Q: What chemical problem does this site pose for a binder?

A: The target, a bacterial OB-fold nucleic acid binding domain-containing protein, presents strands where greasy side chains lie beside lysines. A binder must cover the greasy parts without stranding polar groups away from water. Every structure and binding change here comes from computation, not measurement.

Q: The target sequence is: MALAACVILWTIPAIAHHSFAAEFDANKPVTMKGFVTKVEWTNPHVWFYINVKNQDGTTSNWGFEMGPPHGLQARGWKRETMKLGDEVIVAGTLAKNGSNRGNARTVTMASTGQKLGAGSSEAETP

The starting nanobody, numbered sequentially like the target, is: EVQLVESGGGLVQPGRSLTLSCAASGFTISSKAMGWYRQAPGKQRELVAAILDDVTVYADSVKGRFTISRDNAKNSIYLQMNSLRPEDTALYYCALGKGNIILLTARDFAYWGQGTQVTVSS

Predicted structure:
Amino acid sequence: MALAACVILWTIPAIAHHSFAAEFDANKPVTMKGFVTKVEWTNPHVWFYINVKNQDGTTSNWGFEMGPPHGLQARGWKRETMKLGDEVIVAGTLAKNGSNRGNARTVTMASTGQKLGAGSSEAETP
Amino acid sequence: EVQLVESGGGLVQPGRSLTLSCAASGFTISSKAMGWYRQAPGKQRELVAAILDDVTVYADSVKGRFTISRDNAKNSIYLQMNSLRPEDTALYYCALGKGNIILLTARDFAYWGQGTQVTVSS
Repeated sequence: MALAACVILWTIPAIAHHSFAAEFDANKPVTMKGFVTKVEWTNPHVWFYINVKNQDGTTSNWGFEMGPPHGLQARGWKRETMKLGDEVIVAGTLAKNGSNRGNARTVTMASTGQKLGAGSSEAETP
Repeated sequence: EVQLVESGGGLVQPGRSLTLSCAASGFTISSKAMGWYRQAPGKQRELVAAILDDVTVYADSVKGRFTISRDNAKNSIYLQMNSLRPEDTALYYCALGKGNIILLTARDFAYWGQGTQVTVSS
């Protein structure tokens, strides 16, 4: 319950409710390839998590924020589009706080090559 | 075998334009991070531009003058260099993002070709 909880304390809005710029660094674009370990199909943002093998052979778990379910469905997503164990390639931006988190802009399914827009274009909330 | 072949370099006068090409073989570029680096004599290699899907990044020294692009059908990337200056003189290299985590602004690109020389002088 990290920085997203701070929004509840002073603005009383829903979770992770600061602007994209407050949480993610547009100057740190990244691509990652890994295997899906969890998908949280919820509002206001879908989250998914992947295991990524590092260059030293260890594994890191990374969490990625996507847009809200209705926006994703308009882009061709369904709850079952991304399943546990799927290998995906995620393009996005890293969190500012140095955590193993990012905001996903696109997701490519390695098995089929299907690429789907994942990004949230939400403006800052009041 | 992964290969990157750069072309399009040459000698040009200041203010002119060049287009560099990089043809990739041995892999498909469509979901890969690709970039252009340059190295002037006696200087460190520096990132000039990088691309992943529709996202591009540029070194501050070339913003507004250089444009990276990708043609997946030709398995190639390009660097359009406009308003060339003497300080753009360098050996230009095509590069492929390496590993499972690639920062577009970091030095985790690999697979440098032979490079193509760009010389900007009067």

In the binder's CDR3 loop, Ile102 rests against target Thr31, and their backbones share a hydrogen bond. Would Ile102Phe make the binder better?

A: Probably not; it looks worse, and no reliable pose is predicted. The aromatic ring may fit poorly beside the paired backbones.

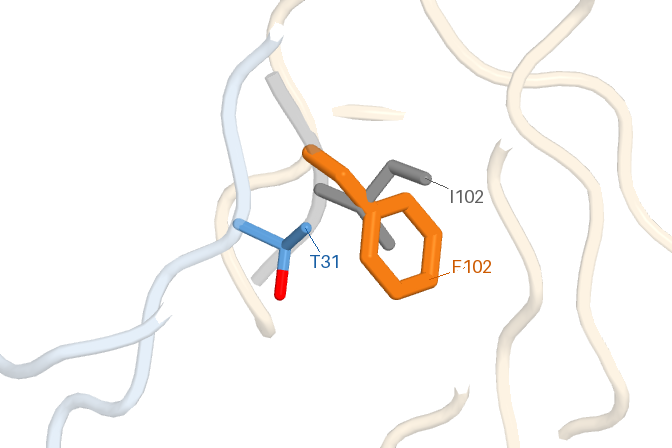
Ile102Phe beside target Thr31, with the old side chain gray, the new one orange and the target blue. The close-ups each come from a single predicted structure, whose polar contacts are dashed; only those that persist from model to model count as bonds in the text.

Q: Binder Val55, in CDR2, has no steady contact. How's binding affected by Val55Asp?

A: Negatively, in the prediction, with no dependable pose. The existing contacts don't explain why.

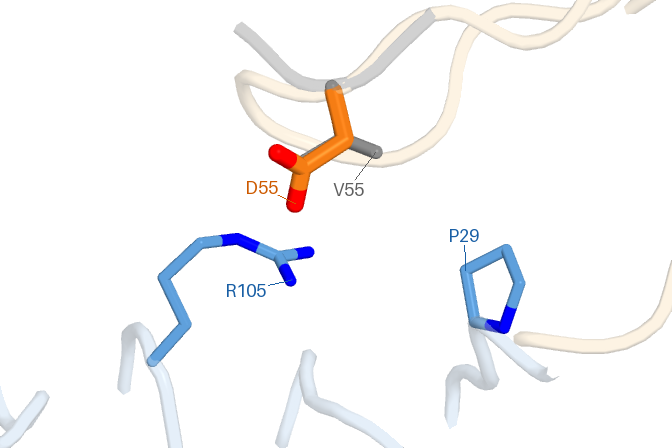
Val55Asp laid onto the earlier pose, with target Pro29 and Arg105.

Q: Neither Asp53 in CDR2 nor Arg107 in CDR3 touches the target consistently. Do Asp53Asn and Arg107Ser together make this binder stickier?

A: Yes, it is predicted to be much stickier, and becomes the best design so far. Asn53 hydrogen-bonds to target Lys33 and lies against it and Ile89, while binder Val55 now meets target Thr108. Ser107 makes no steady contact. A neutral amide may tolerate partial burial better than a carboxylate, but neither substitution can be credited alone.

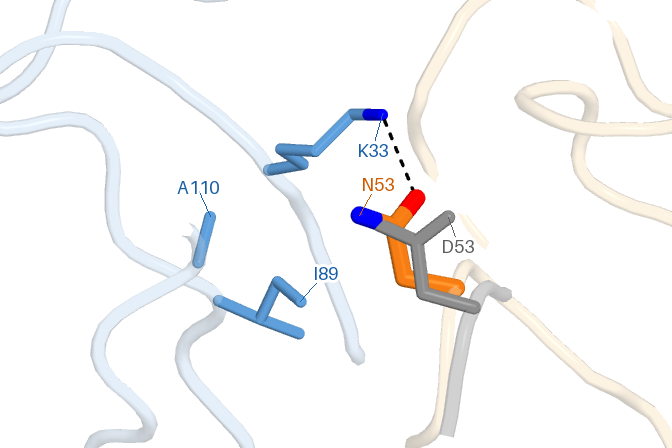
Asp53Asn with target Lys33, Ile89 and Ala110, the old binder laid onto the new pose.

Q: In that design, binder Ile102 still touches and pairs with target Thr31. Would Ile102Leu be an improvement?

A: Probably not; it looks far worse. Leucine keeps both contacts, so they don't explain the drop. Perhaps isoleucine's particular shape, branched next to the backbone, better supports an extended strand.

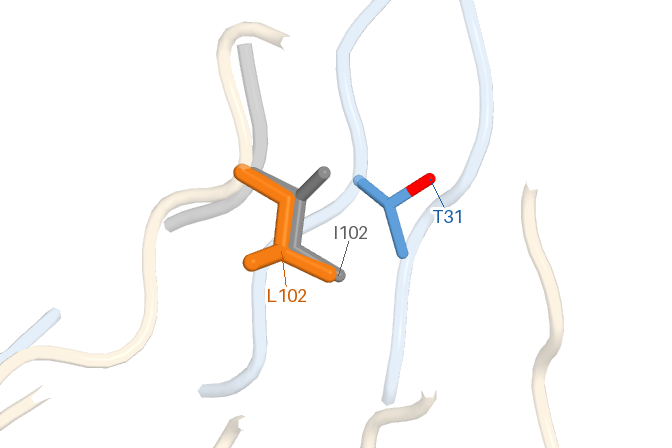
Ile102Leu beside target Thr31.

Q: Binder Ile101 sits against target Met32 and Val52, and Ile102 against target Thr31. How's binding affected by Ile101Val plus Ile102Val?

A: Very negatively, by prediction, and no convincing pose emerges. Each side chain loses a carbon, which may loosen the packing, though this round can't separate their effects.

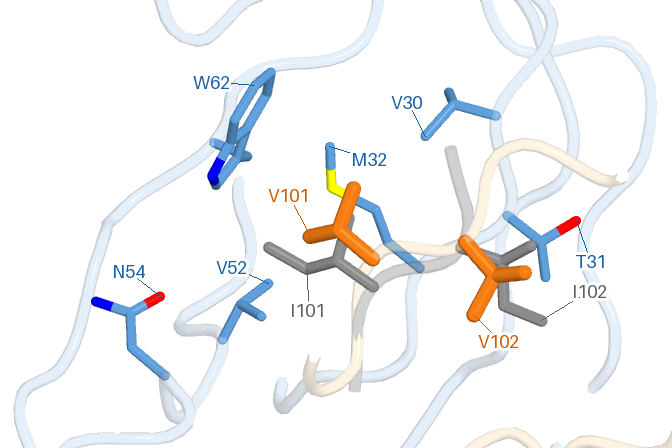
Ile101Val and Ile102Val with target Thr31, Met32, Val52 and Trp62.

Q: Binder Asn100 forms backbone hydrogen bonds with target Lys33 and Lys53, and leans on Lys33. Does Asn100Leu make the binder stickier?

A: No, it is computed to be far less sticky, with no trustworthy pose. Although those bonds use the backbone, the small polar side chain may help the loop adopt the shape they need.

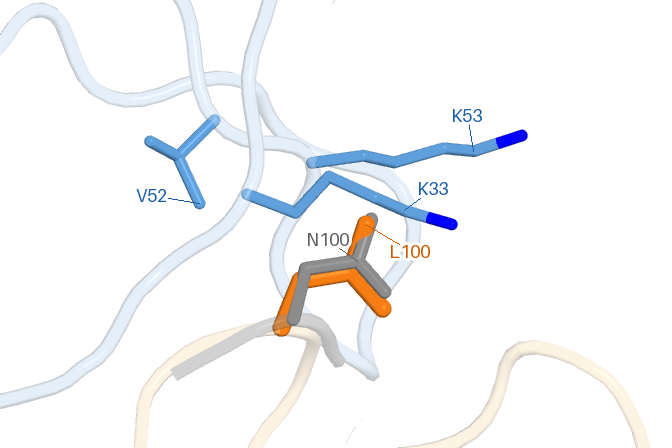
Asn100Leu with target Lys33, Val52 and Lys53.

Q: Would Ile101Ala, at the binder position touching target Met32 and Val52, make the design better?

A: Probably not; it looks far worse, and its placement is uncertain. A lone methyl group is probably too small to cover that hydrophobic patch.

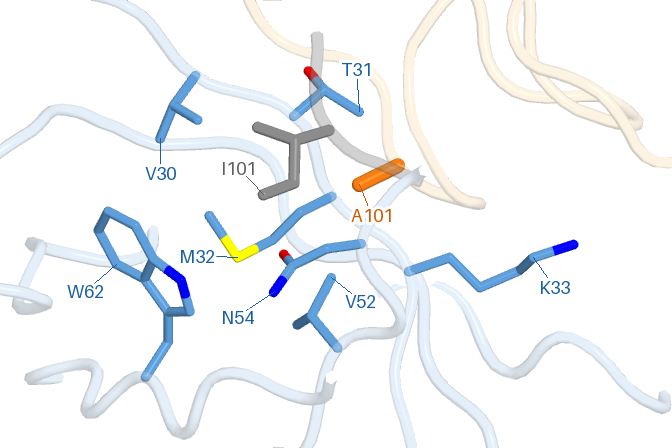
Ile101Ala laid onto the earlier pose, with target Met32, Val52 and Trp62.

Q: Further along CDR3, Leu103 contacts target Val30. How's binding affected by Leu103Arg?

A: Positively, the prediction says, so Arg103 is carried forward. It lies against target Leu94 instead, and binder Ile101 regains a contact with target Trp62 that the starting design had. Arginine's flexible stem may supply packing while its charge stays in water.

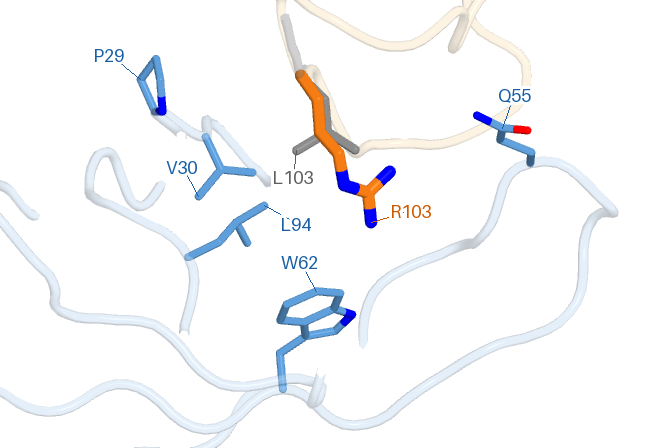
Leu103Arg with target Val30, Trp62 and Leu94.

Q: Binder Ile102 now has only its backbone bond with target Thr31. Does Ile102Gly make the binder stickier?

A: No, it is expected to be much less sticky, with no clear pose. Glycine's flexibility probably makes a strand costlier to hold, so a side chain can matter even without a steady contact.

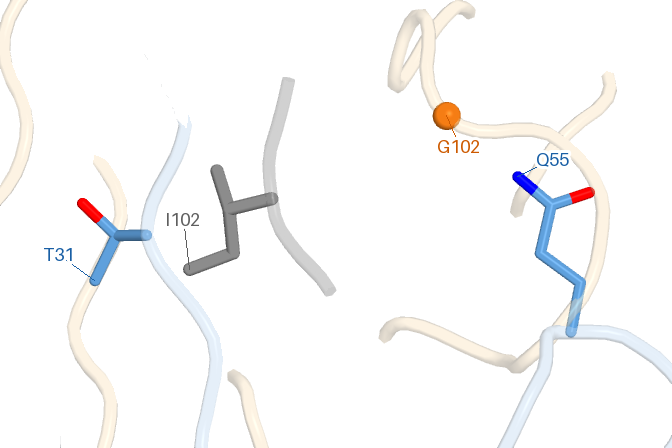
Ile102Gly laid onto the earlier pose, with target Thr31 and Gln55.

Q: Binder Arg103 rests on target Leu94. Would Arg103Trp make the binder better?

A: Probably not; it looks far worse. Tryptophan touches target Leu94 and Trp62, but binder Ile101 loses its own contact with Trp62. The bulky ring may displace more useful packing.

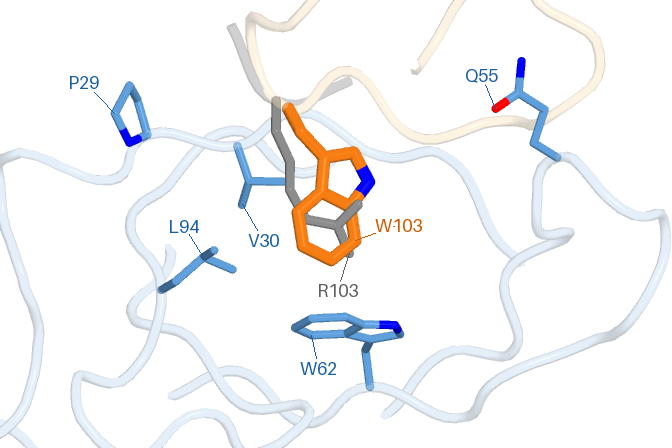
Arg103Trp with target Val30, Trp62 and Leu94.

Q: Binder Asn100 pairs with target Lys33 and Lys53, while Ile101 covers target Met32, Val52 and Trp62. How's binding affected by Asn100Lys with Ile101Val?

A: Predicted binding falls sharply, leaving no reliable pose. A positive charge near two target lysines could be responsible, as could reduced hydrophobic cover, or both.

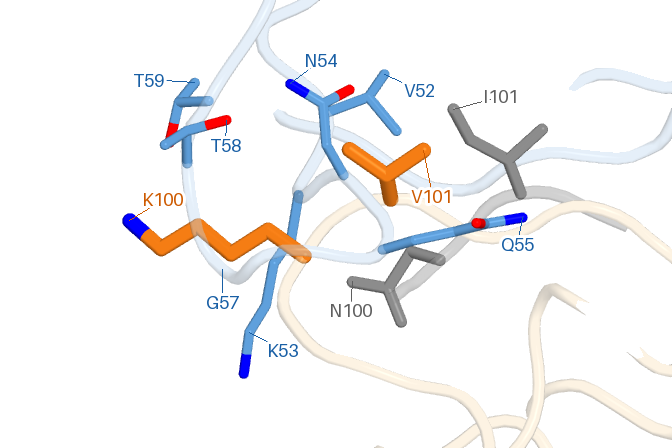
Asn100Lys and Ile101Val laid onto the earlier pose, with target Val52, Lys53 and Asn54.

Q: Does Arg103Val, replacing the binder side chain against target Leu94, make it stickier?

A: No, far less sticky in the model, which cannot place it confidently. Valine may be too short to reach where leucine or arginine does.

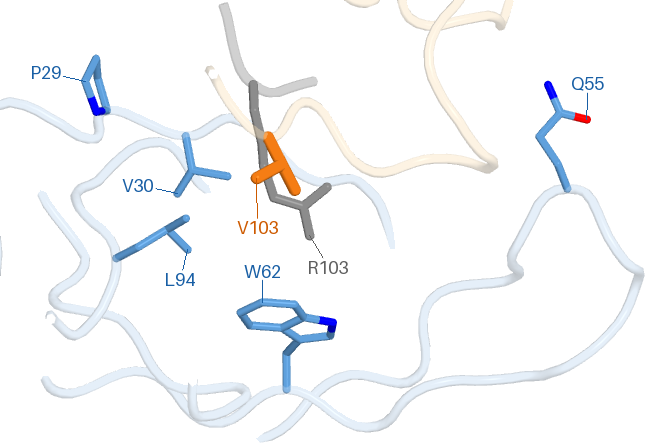
Arg103Val with target Val30, Trp62 and Leu94.

Q: The binder's Ala110, late in CDR3, has no lasting contact. Would Ala110Asp make the binder better?

A: Probably, yes, and this becomes the best design so far. Asp110 touches and hydrogen-bonds to Gln55 in a target loop. Backbone hydrogen bonds also appear from binder Lys98 to target Lys53 and from binder Asp108 to target Gln55. The carboxylate can accept a bond from glutamine's amide, which may steady this whole stretch.

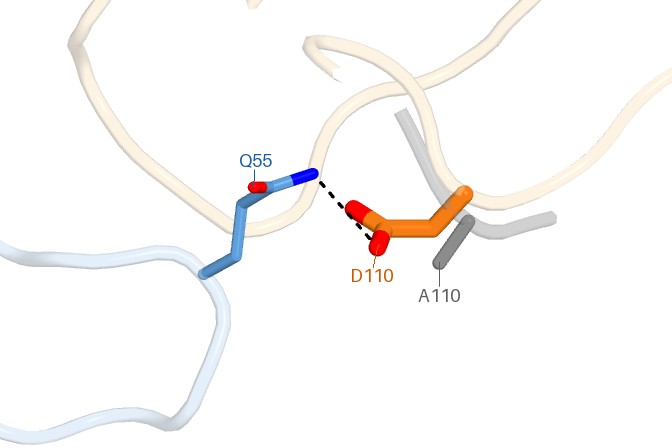
Ala110Asp beside target Gln55.

Q: Gly99 in CDR3 only grazes target Lys53, Asn54 and Gln55. How's binding affected by Gly99Thr?

A: Very negatively, as modelled. Threonine meets target Asn54, but binder Lys98 and Asn100 lose their backbone bonds to target Lys53, and binder Ser107 loses one to target Gln55. Glycine probably permits a close approach or bend that a side chain obstructs.

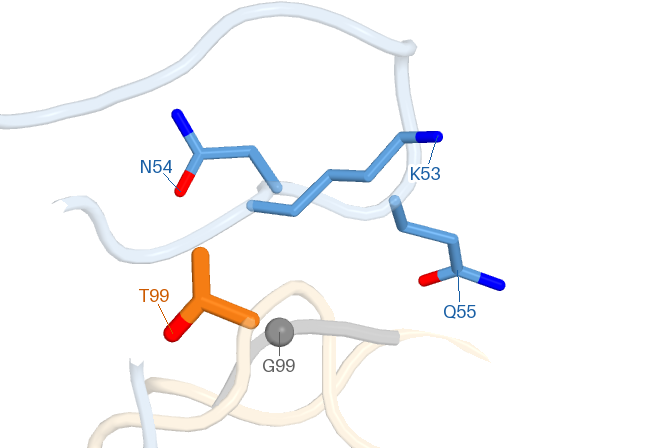
Gly99Thr with target Lys53, Asn54 and Gln55.

Q: Asp54 in CDR2 has no regular partner on the target. Does Asp54Ser make this binder stickier?

A: No, it is predicted to be about equally sticky, so Asp54 stays. Serine just brushes target Thr108 and Gly113, suggesting a peripheral position.

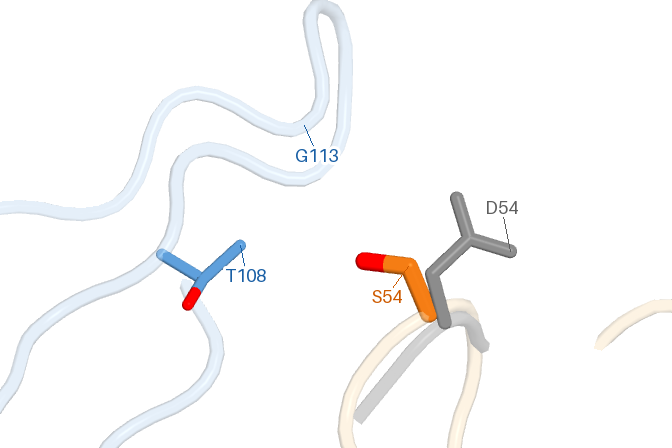
Asp54Ser with target Thr108 and Gly113.

Q: Binder Asn53 bonds to target Lys33 and touches Ile89, while binder Gly99 skims target Lys53 through Gln55. Would Asn53Trp with Gly99Gln make the binder better?

A: Probably not; it looks far worse, with no credible pose. Tryptophan may sacrifice the hydrogen bond and glutamine may crowd the loop, but their shares can't be separated.

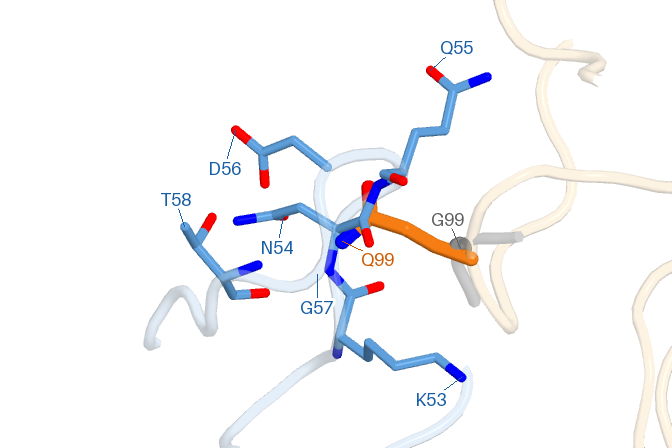
Gly99Gln laid onto the earlier pose, with target Lys53, Asn54 and Gln55.

Q: Which design ranks best overall?

A: The one carrying Asp53Asn, Leu103Arg, Arg107Ser and Ala110Asp, which is predicted to bind far better than the start, with a confidently modelled interface. Its sequence is: EVQLVESGGGLVQPGRSLTLSCAASGFTISSKAMGWYRQAPGKQRELVAAILNDVTVYADSVKGRFTISRDNAKNSIYLQMNSLRPEDTALYYCALGKGNIIRLTASDFDYWGQGTQVTVSS

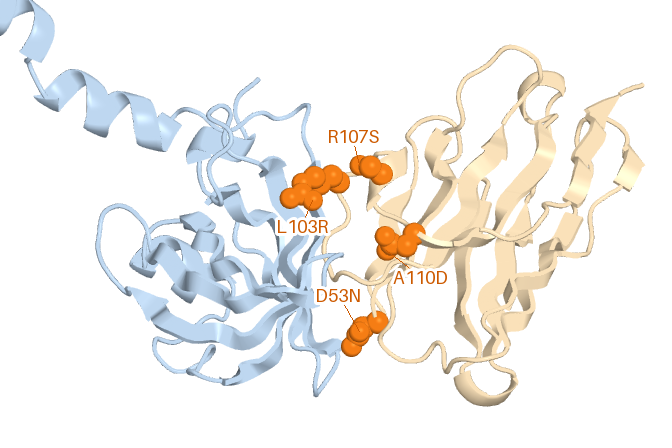
The final complex, with the target pale blue, the binder pale orange and side chains that differ from the start as orange spheres.

Q: So what does this target want from a binder?

A: The predictions favor a CDR3 that pairs its backbone with target Thr31, Lys33 and Lys53. In the binder, that means glycine at 99, small polar asparagine at 100, isoleucine at 101 to cover target Met32, Val52 and Trp62, and isoleucine at 102, probably to hold the strand's shape. Long, flexible arginine suits 103.

Around that core, they favor aspartate at 110 for target Gln55, and asparagine at 53 for target Lys33, though the latter appears only alongside serine at 107. They argue against shrinking the isoleucines, reshaping 102, adding bulk at 99, or placing leucine at 100, valine or tryptophan at 103, or aspartate at 55.